Substitutions in a nanobody against 6-carboxy-5,6,7,8-tetrahydropterin synthase

A tryptophan on a helix was the landmark of this site on bacterial 6-carboxy-5,6,7,8-tetrahydropterin synthase. Two glutamates followed it along the helix, and a strand with hydrophobic side chains ran nearby. All structures and effects described here came from computational prediction, and none was confirmed by experiment.

Target sequence: MFEAQVRVPLSFSHRLEGFGSESQKVHEHTWDVAVTLATAALDQRGASVDFVGLKKDLAELLEPYQGKFLNDCEAFHELQPTAERIAIWVAEKLEKTYPGLIRAVTVGTGEEWARFILEGS

Starting nanobody: QVQLQESGGGLVQAGGSLRLSCAVSGSISDVTLIDWYRQAPGKQRELVASLFRGRYTNYADSVKGRFTITRDNAKNTVYLQMNSLKPEDTAVYYCHALKFLSDESIDATDYWGQGTQVTVSS

This is the structural model for those sequences.
Amino acid sequence: MFEAQVRVPLSFSHRLEGFGSESQKVHEHTWDVAVTLATAALDQRGASVDFVGLKKDLAELLEPYQGKFLNDCEAFHELQPTAERIAIWVAEKLEKTYPGLIRAVTVGTGEEWARFILEGS
Amino acid sequence: QVQLQESGGGLVQAGGSLRLSCAVSGSISDVTLIDWYRQAPGKQRELVASLFRGRYTNYADSVKGRFTITRDNAKNTVYLQMNSLKPEDTAVYYCHALKFLSDESIDATDYWGQGTQVTVSS
Repeated sequence: MFEAQVRVPLSFSHRLEGFGSESQKVHEHTWDVAVTLATAALDQRGASVDFVGLKKDLAELLEPYQGKFLNDCEAFHELQPTAERIAIWVAEKLEKTYPGLIRAVTVGTGEEWARFILEGS
Repeated sequence: QVQLQESGGGLVQAGGSLRLSCAVSGSISDVTLIDWYRQAPGKQRELVASLFRGRYTNYADSVKGRFTITRDNAKNTVYLQMNSLKPEDTAVYYCHALKFLSDESIDATDYWGQGTQVTVSS
């Protein structure tokens, strides 16, 4: 059993309402979005996953949100963006392309992150 | 647009079993997550069991091995089978669903049921 991970940075800004005066200012973030796959199989080169393809798929998924003020995006109109919500959303979207392979999606920095965990069946 | 209705709660002696049901209006395959939470008097609401896309399950450590979450797509219903019940399992159990607003939107809505009381007597 192997686990393999790709990471793509997500750069954005947002305002968190209801969390005190400091959070009401516009905050700029760069979060890593990391997708962990699990696989039992190796290909002819001894590799368990196509890292280039997975990283490309993840980058394309995040591209519409790069450099955006998320509070103004249609996708976040009624919800404040959180690391937890982004992690769930990425898992939902990539499950269609990688059914049964996703083990976790982690969103945040090296010091503060949220991980959506998908236990195997 | 999603409505959740729990049932199956009640009074049971320690060591007994109950099965909770959460009936989902609309198509259950349209929701990303369906979870069970519980809240005992004077405590914070806590996650009990989670089901992602009808395939992946997670459980709180306190219930692992005793509780099982499943779904029946034909009946649009999620179940929580609770075995080996303990007095500390006494709580109101809530069904929760998370649904993204569209295939192209990261925005999501949370839906909550009204809750069903589970009481475990010693």

Residues are numbered sequentially along each chain, rather than by an antibody scheme. In the starting model, the nanobody's CDR3 lay over the tryptophan, W89, and its neighbour I88. CDR2 faced the target's glutamates E92 and E95 and the stretch from F116 to E119, while CDR1 touched I88, E92 and F116. Each round made substitutions in the parent, meaning the best design so far, and was compared with it.

Round 1. With E104→D in CDR3, the nanobody was predicted to bind about as well as the parent. The glutamate had only grazed the target's Y65 and K93. The shorter aspartate kept the negative charge and hydrogen-bonded to Y65 through its backbone, and the binder's D103 gained a salt bridge with K93. These new contacts brought no clear benefit, so the parent was unchanged.

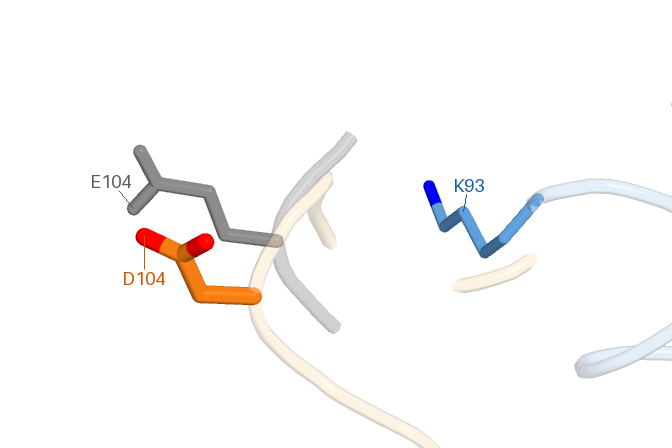
E104→D near the target's K93, with the old side chain in gray, the new one in orange and target residues in blue. Throughout, dashed lines are the polar contacts of just the one model drawn; the text goes by what most predictions agree on, which may be fewer bonds.

Round 2. N58→D in CDR2, together with L98→R and A108→L in CDR3, was predicted to bind worse. In the parent, N58 hydrogen-bonded to the backbone of the target's I117 and lay against E119, L98 rested on I88, and A108 barely reached R85. The variant could not be placed reliably, so its contacts were unknown. An acid beside E119, a charge against hydrophobic I88 or extra bulk near R85 could each have been responsible. None was kept.

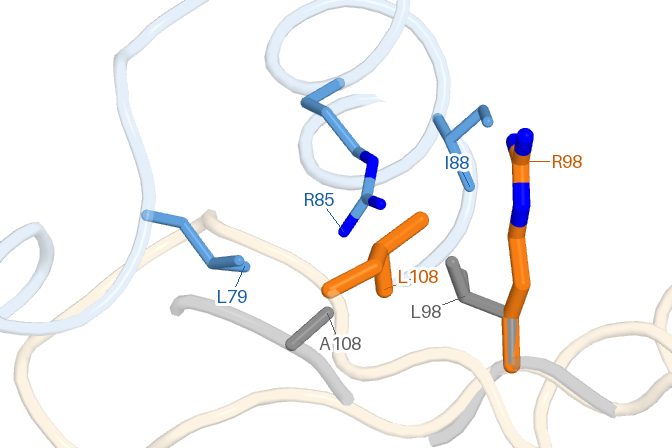
L98→R and A108→L laid onto the parent's pose, with the target's L79, R85 and I88.

Round 3. T57→K in CDR2 left predicted binding essentially unchanged. Threonine and lysine both made only glancing contact with the target's E119, so the added positive charge formed no salt bridge. Elsewhere, the binder's I106 lost its packing on Y65. The parent kept its threonine.

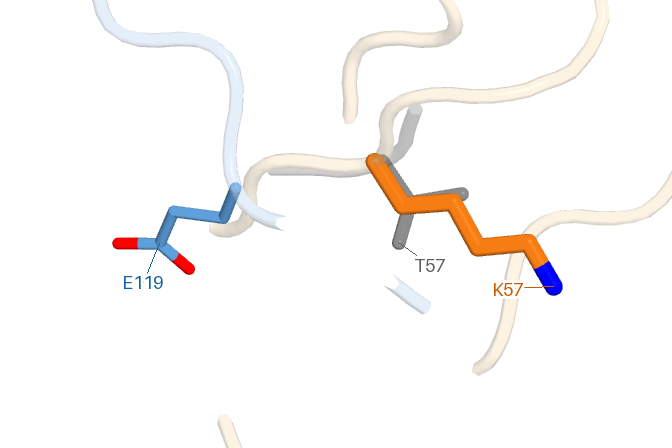
T57→K beside the target's E119.

Round 4. The pairing of R55→Y in CDR2 with A108→L in CDR3 was predicted to bind worse. R55 had formed a salt bridge with the target's E95, which a neutral tyrosine cannot do, while A108 had hardly touched R85. No dependable pose emerged. Losing the charge pair was a plausible cause, but A108→L had now appeared in two weaker variants and was also a suspect. Both substitutions were discarded.

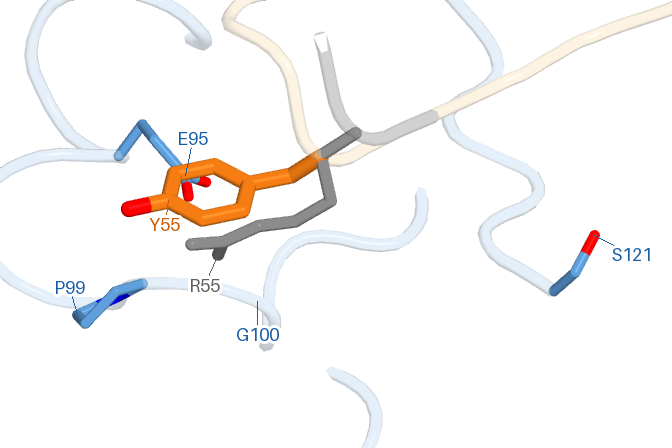
R55→Y with the target's E95, P99, G100 and S121.

Round 5. S102→G, E104→D and D107→E, all in CDR3, gave a design predicted to bind better. Position 102 had no stable contact before or after. D104 again made its backbone hydrogen bond to the target's Y65, and position 107 exchanged packing on A75 for a faint touch on L79. The contacts did not explain the gain. Because E104→D had been neutral alone, the other substitutions or the combination probably mattered, perhaps through glycine's freedom to reshape the loop. All three entered the new parent.

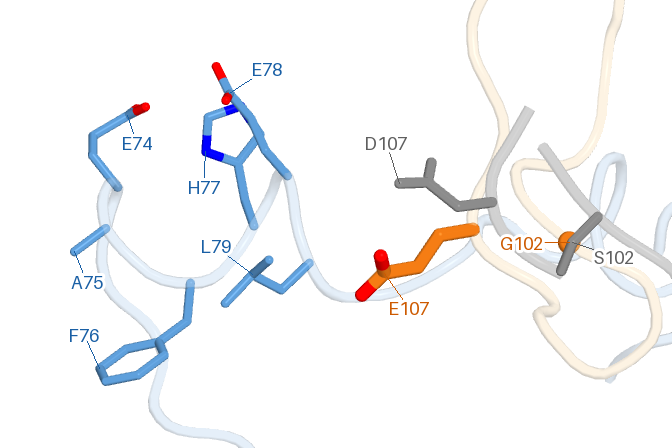
D107→E and S102→G, with the target's residues E74 to L79.

Round 6. Predicted binding improved with V31→I in CDR1 and R55→K in CDR2. Neither valine nor isoleucine at 31 touched the target consistently, and lysine at 55 preserved the salt bridge with the target's E95. Either basic side chain could therefore serve that glutamate, though the contacts revealed neither the source of the gain nor which substitution supplied it. Both were carried forward.

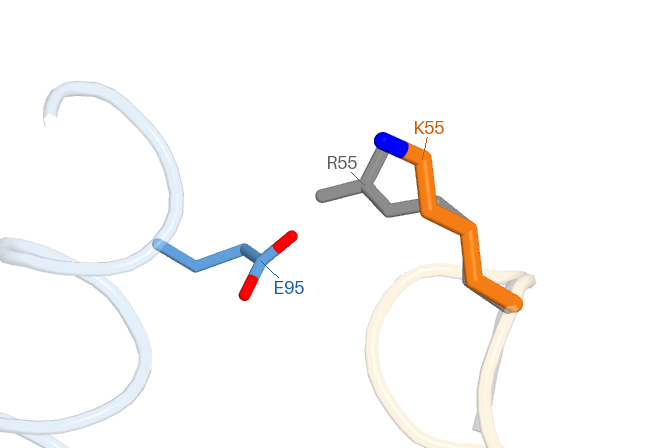
R55→K next to the target's E95.

Round 7. A variant carrying F52→W and R53→Y in CDR2 was predicted to bind far worse. F52 had nestled among the target's A91, E92, F116 and L118, bridging helix and strand. In this parent, R53 lay against E92, E95 and K96, forming a salt bridge with E92 but bringing its charge close to the positive K96. The variant had no trustworthy pose. Tryptophan may have been too large for the space that phenylalanine filled, although the tyrosine could also have interfered. The parent stayed.

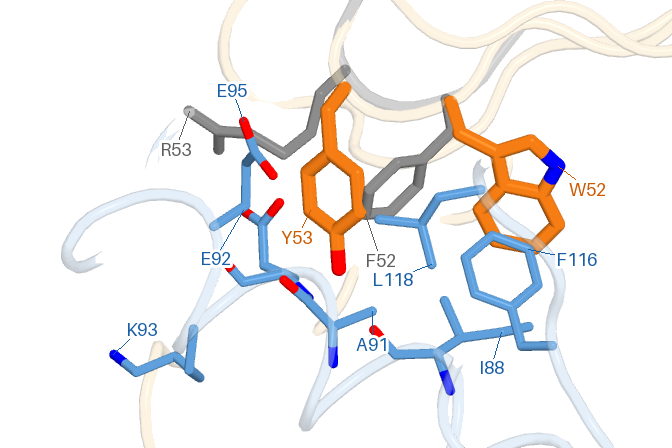
F52→W and R53→Y laid onto the parent's pose, among target residues including A91, E92, E95, F116 and L118.

Round 8. R53→L alone was predicted to bind far better. Leucine gave up the salt bridge with the target's E92 but still packed against E92 and E95, whose side chains have nonpolar stems. The repulsive approach to K96 disappeared. The binder's T32 gained a hydrogen bond to E92 and K55 gained packing on E95, while L33 lost contact with F116. A compact, uncharged residue apparently suited this patch of mixed charges and let its neighbours engage the glutamates. Tyrosine had also removed the charge in round 7, but it was bulkier and came with F52→W. The leucine variant became the parent.

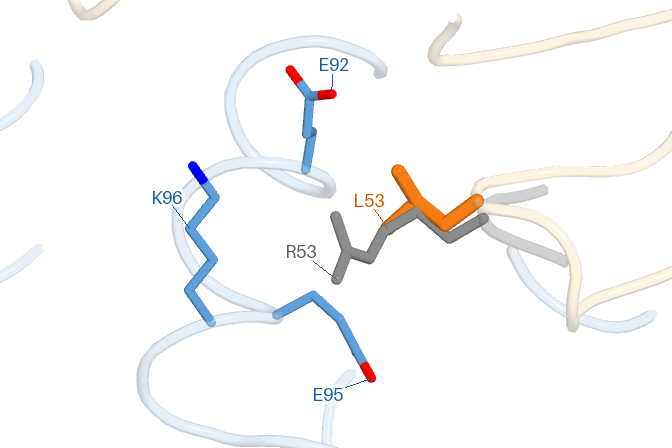
R53→L with the target's E92, E95 and K96.

Round 9. T57→Y in CDR2 and D104→Y in CDR3 together were predicted to bind worse. By now, T57 hydrogen-bonded to the target's E119 through both side chain and backbone, and paired backbone to backbone with G120. Tyrosine retained only a backbone pairing with E119, and the binder's N58 lost its bonds to the backbone of L118 and G120. Y104 kept the backbone bond to Y65, and L33 regained F116. The disturbed bonding around 57 and 58 seemed the likelier cause, though neither substitution was tested alone. Neither was retained.

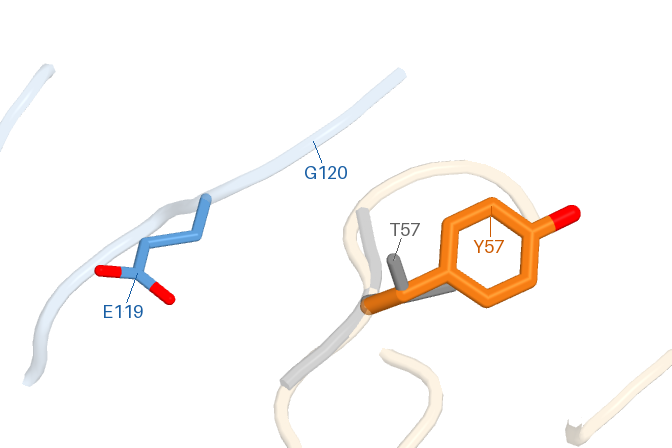
T57→Y alongside the target's E119 and G120.

Round 10. T109→I in CDR3 made no appreciable difference to predicted binding. Neither side chain held a lasting contact with the target, so the added hydrophobic surface apparently had nothing to settle against. The parent was kept.

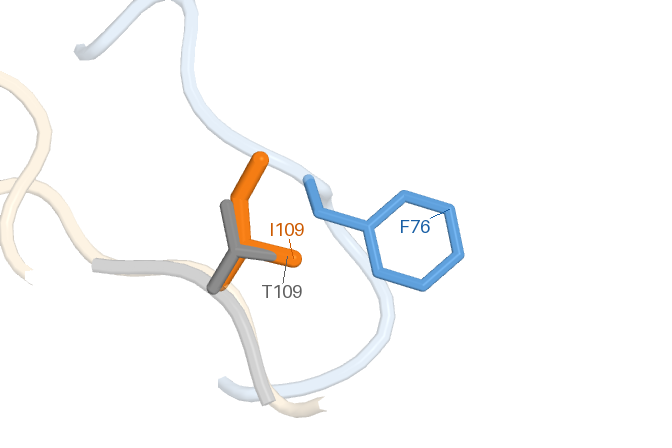
T109→I with the target's F76.

Round 11. Combining F52→L in CDR2 with F100→V in CDR3 yielded a nanobody predicted to bind far worse. F52 had packed on the target's A91, E92, F116 and L118, and F100 on I88 and W89. The variant's position on the target was too uncertain to read. Both replacements were hydrophobic, but smaller and without a flat ring, so they may have left gaps. Their separate costs were unknown, and both phenylalanines stayed.

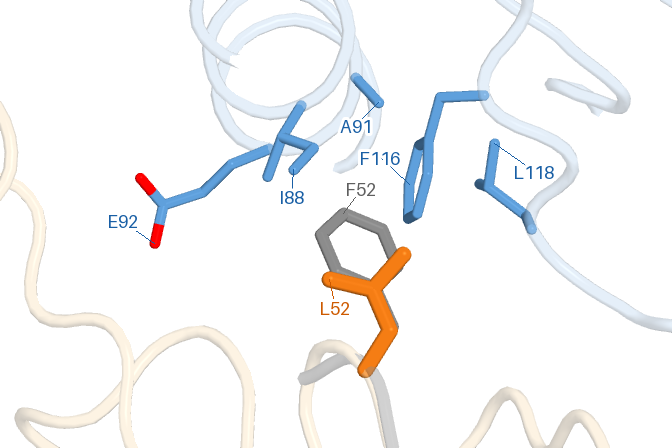
F52→L laid onto the parent's pose, with the target's I88, A91, E92, F116 and L118.

Round 12. The charge reversal E107→R in CDR3 was predicted to bind about as well as the parent. The glutamate had just brushed the target's A75, whereas arginine packed on E78 and formed a salt bridge with it. The binder's A108 gained packing and a backbone hydrogen bond with L79, and T109 bonded to the backbone of H77. In exchange, I106 left P81, A108 left R85, and D110 lost its salt bridge with R85. The loop seemed to trade one set of contacts for a comparable one, and the substitution was not adopted.

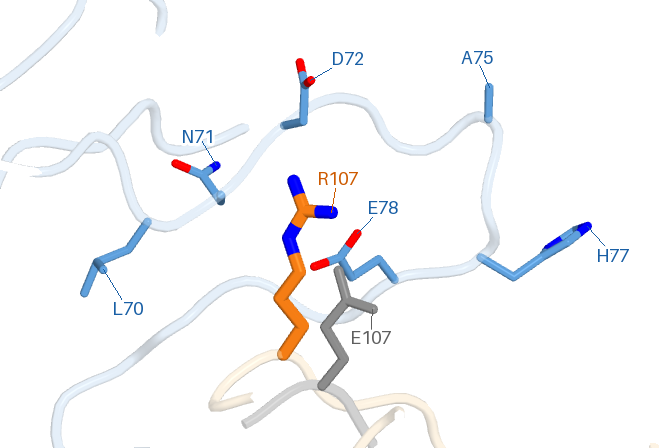
E107→R near target residues including A75, H77 and E78.

Round 13. T32→Y in CDR1, N58→V in CDR2 and E107→T in CDR3 were together predicted to bind far worse. T32 had packed on and hydrogen-bonded to the target's E92, N58 had bonded to the backbone of I117, L118 and G120, and E107 had scarcely met A75. No convincing pose was found. Valine's side chain cannot hydrogen-bond, and tyrosine may have crowded E92. Position 107, already tolerant of arginine, was a less likely cause. The parent was unchanged.

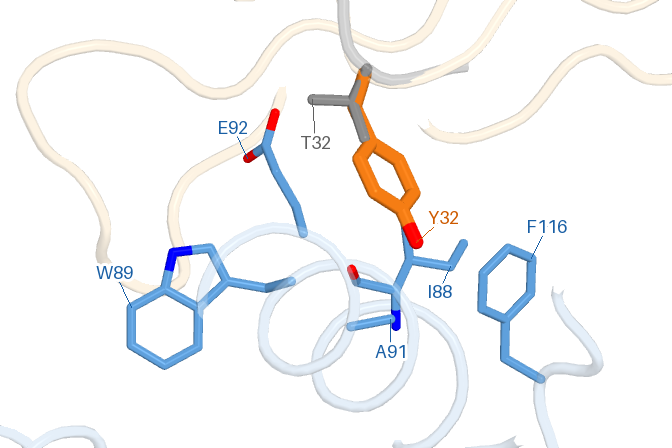
T32→Y laid onto the parent's pose, with the target's I88, W89, A91, E92 and F116.

Round 14. With Y56→R in CDR2 and S105→I in CDR3, the design was predicted to bind worse. Y56 had packed on the target's E95 and L118 and hydrogen-bonded to E95 and the backbone of G100. Arginine formed a salt bridge with E95, packed on G100 and L118, and bonded to the backbone of I102 and E119. Position 105 swapped its backbone bond to W89 for packing on Y65, I86 and W89. The binder's K64 and D103 gained salt bridges with E119 and K93, respectively, but K55 lost E95 and T57 lost its backbone bond to E119. Arginine may have displaced K55 from their shared partner, although the isoleucine could also have cost something. Both substitutions were dropped.

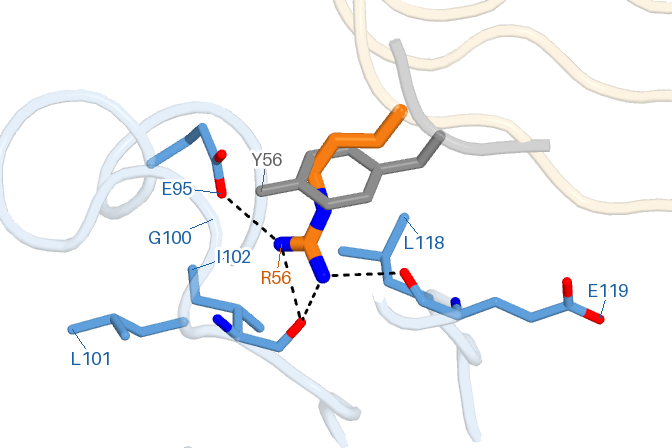
Y56→R among target residues including E95, G100, I102, L118 and E119.

Round 15. Y56→L in CDR2, with F100→Y and E107→L in CDR3, was predicted to bind far worse. Leucine at 56 lost the tyrosine's hydrogen bonds and only skimmed the target's E95 and L118. As in round 14, K55 lost E95 and T57 lost its backbone bond to E119. The binder's Y100 still packed on I88 and W89 and added hydrogen bonds to the backbone of R85 and W89. L107 moved from a faint contact with A75 to packing on L79 and P81, and the binder's L101 also met L79. The recurring losses suggested that Y56 helped organize CDR2, though its effect was never isolated. The parent stood.

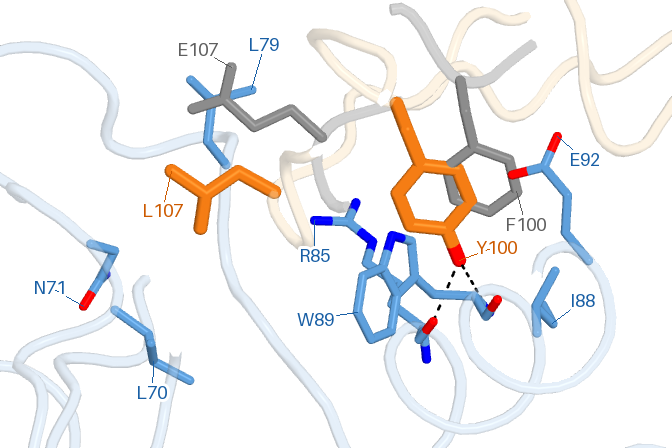
F100→Y and E107→L with target residues including L79, R85, I88 and W89.

The best design overall came from round 8 and carried V31→I, R53→L, R55→K, S102→G, E104→D and D107→E. It was predicted to bind far better than the starting nanobody, with moderate confidence in the modelled interface.

Final nanobody: QVQLQESGGGLVQAGGSLRLSCAVSGSISDITLIDWYRQAPGKQRELVASLFLGKYTNYADSVKGRFTITRDNAKNTVYLQMNSLKPEDTAVYYCHALKFLGDDSIEATDYWGQGTQVTVSS

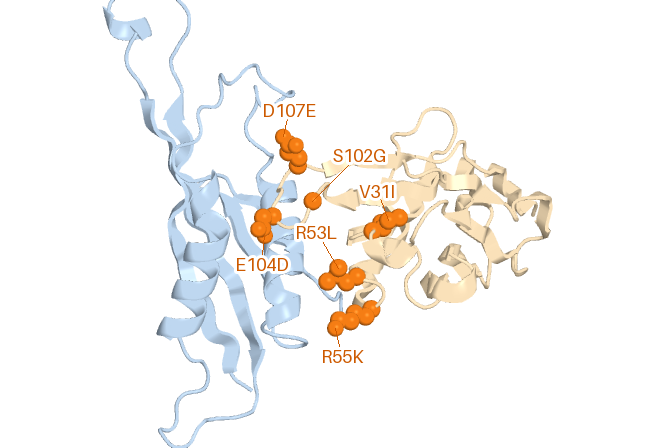
The final complex, with the target in pale blue, the nanobody in pale orange and the side chains that differ from the start as orange spheres.

Against this target, the predictions favored a hydrophobic centre bordered by well-placed polar groups. In the binder, that meant phenylalanine at 52 between the target's helix and strand, phenylalanine at 100 on I88 and W89, and aliphatic side chains at 98 and 106 on the same helix. The clearest preference was for leucine over arginine at 53, where the target's K96 adjoined its glutamates. Around these, the favored design had T32 bonding to the target's E92, a basic residue at 55 and tyrosine at 56 sharing E95, small polar residues at 57 and 58 along I117 to G120, and D110 paired with R85. Binder positions 104, 107 and 109 tolerated the single substitutions tried. The predictions argued against resizing the phenylalanines, replacing Y56, enlarging A108 or disrupting the hydrogen bonds of 57 and 58, though each of these cautions came from combined substitutions. New contacts were no guarantee of better predicted binding when they displaced existing ones.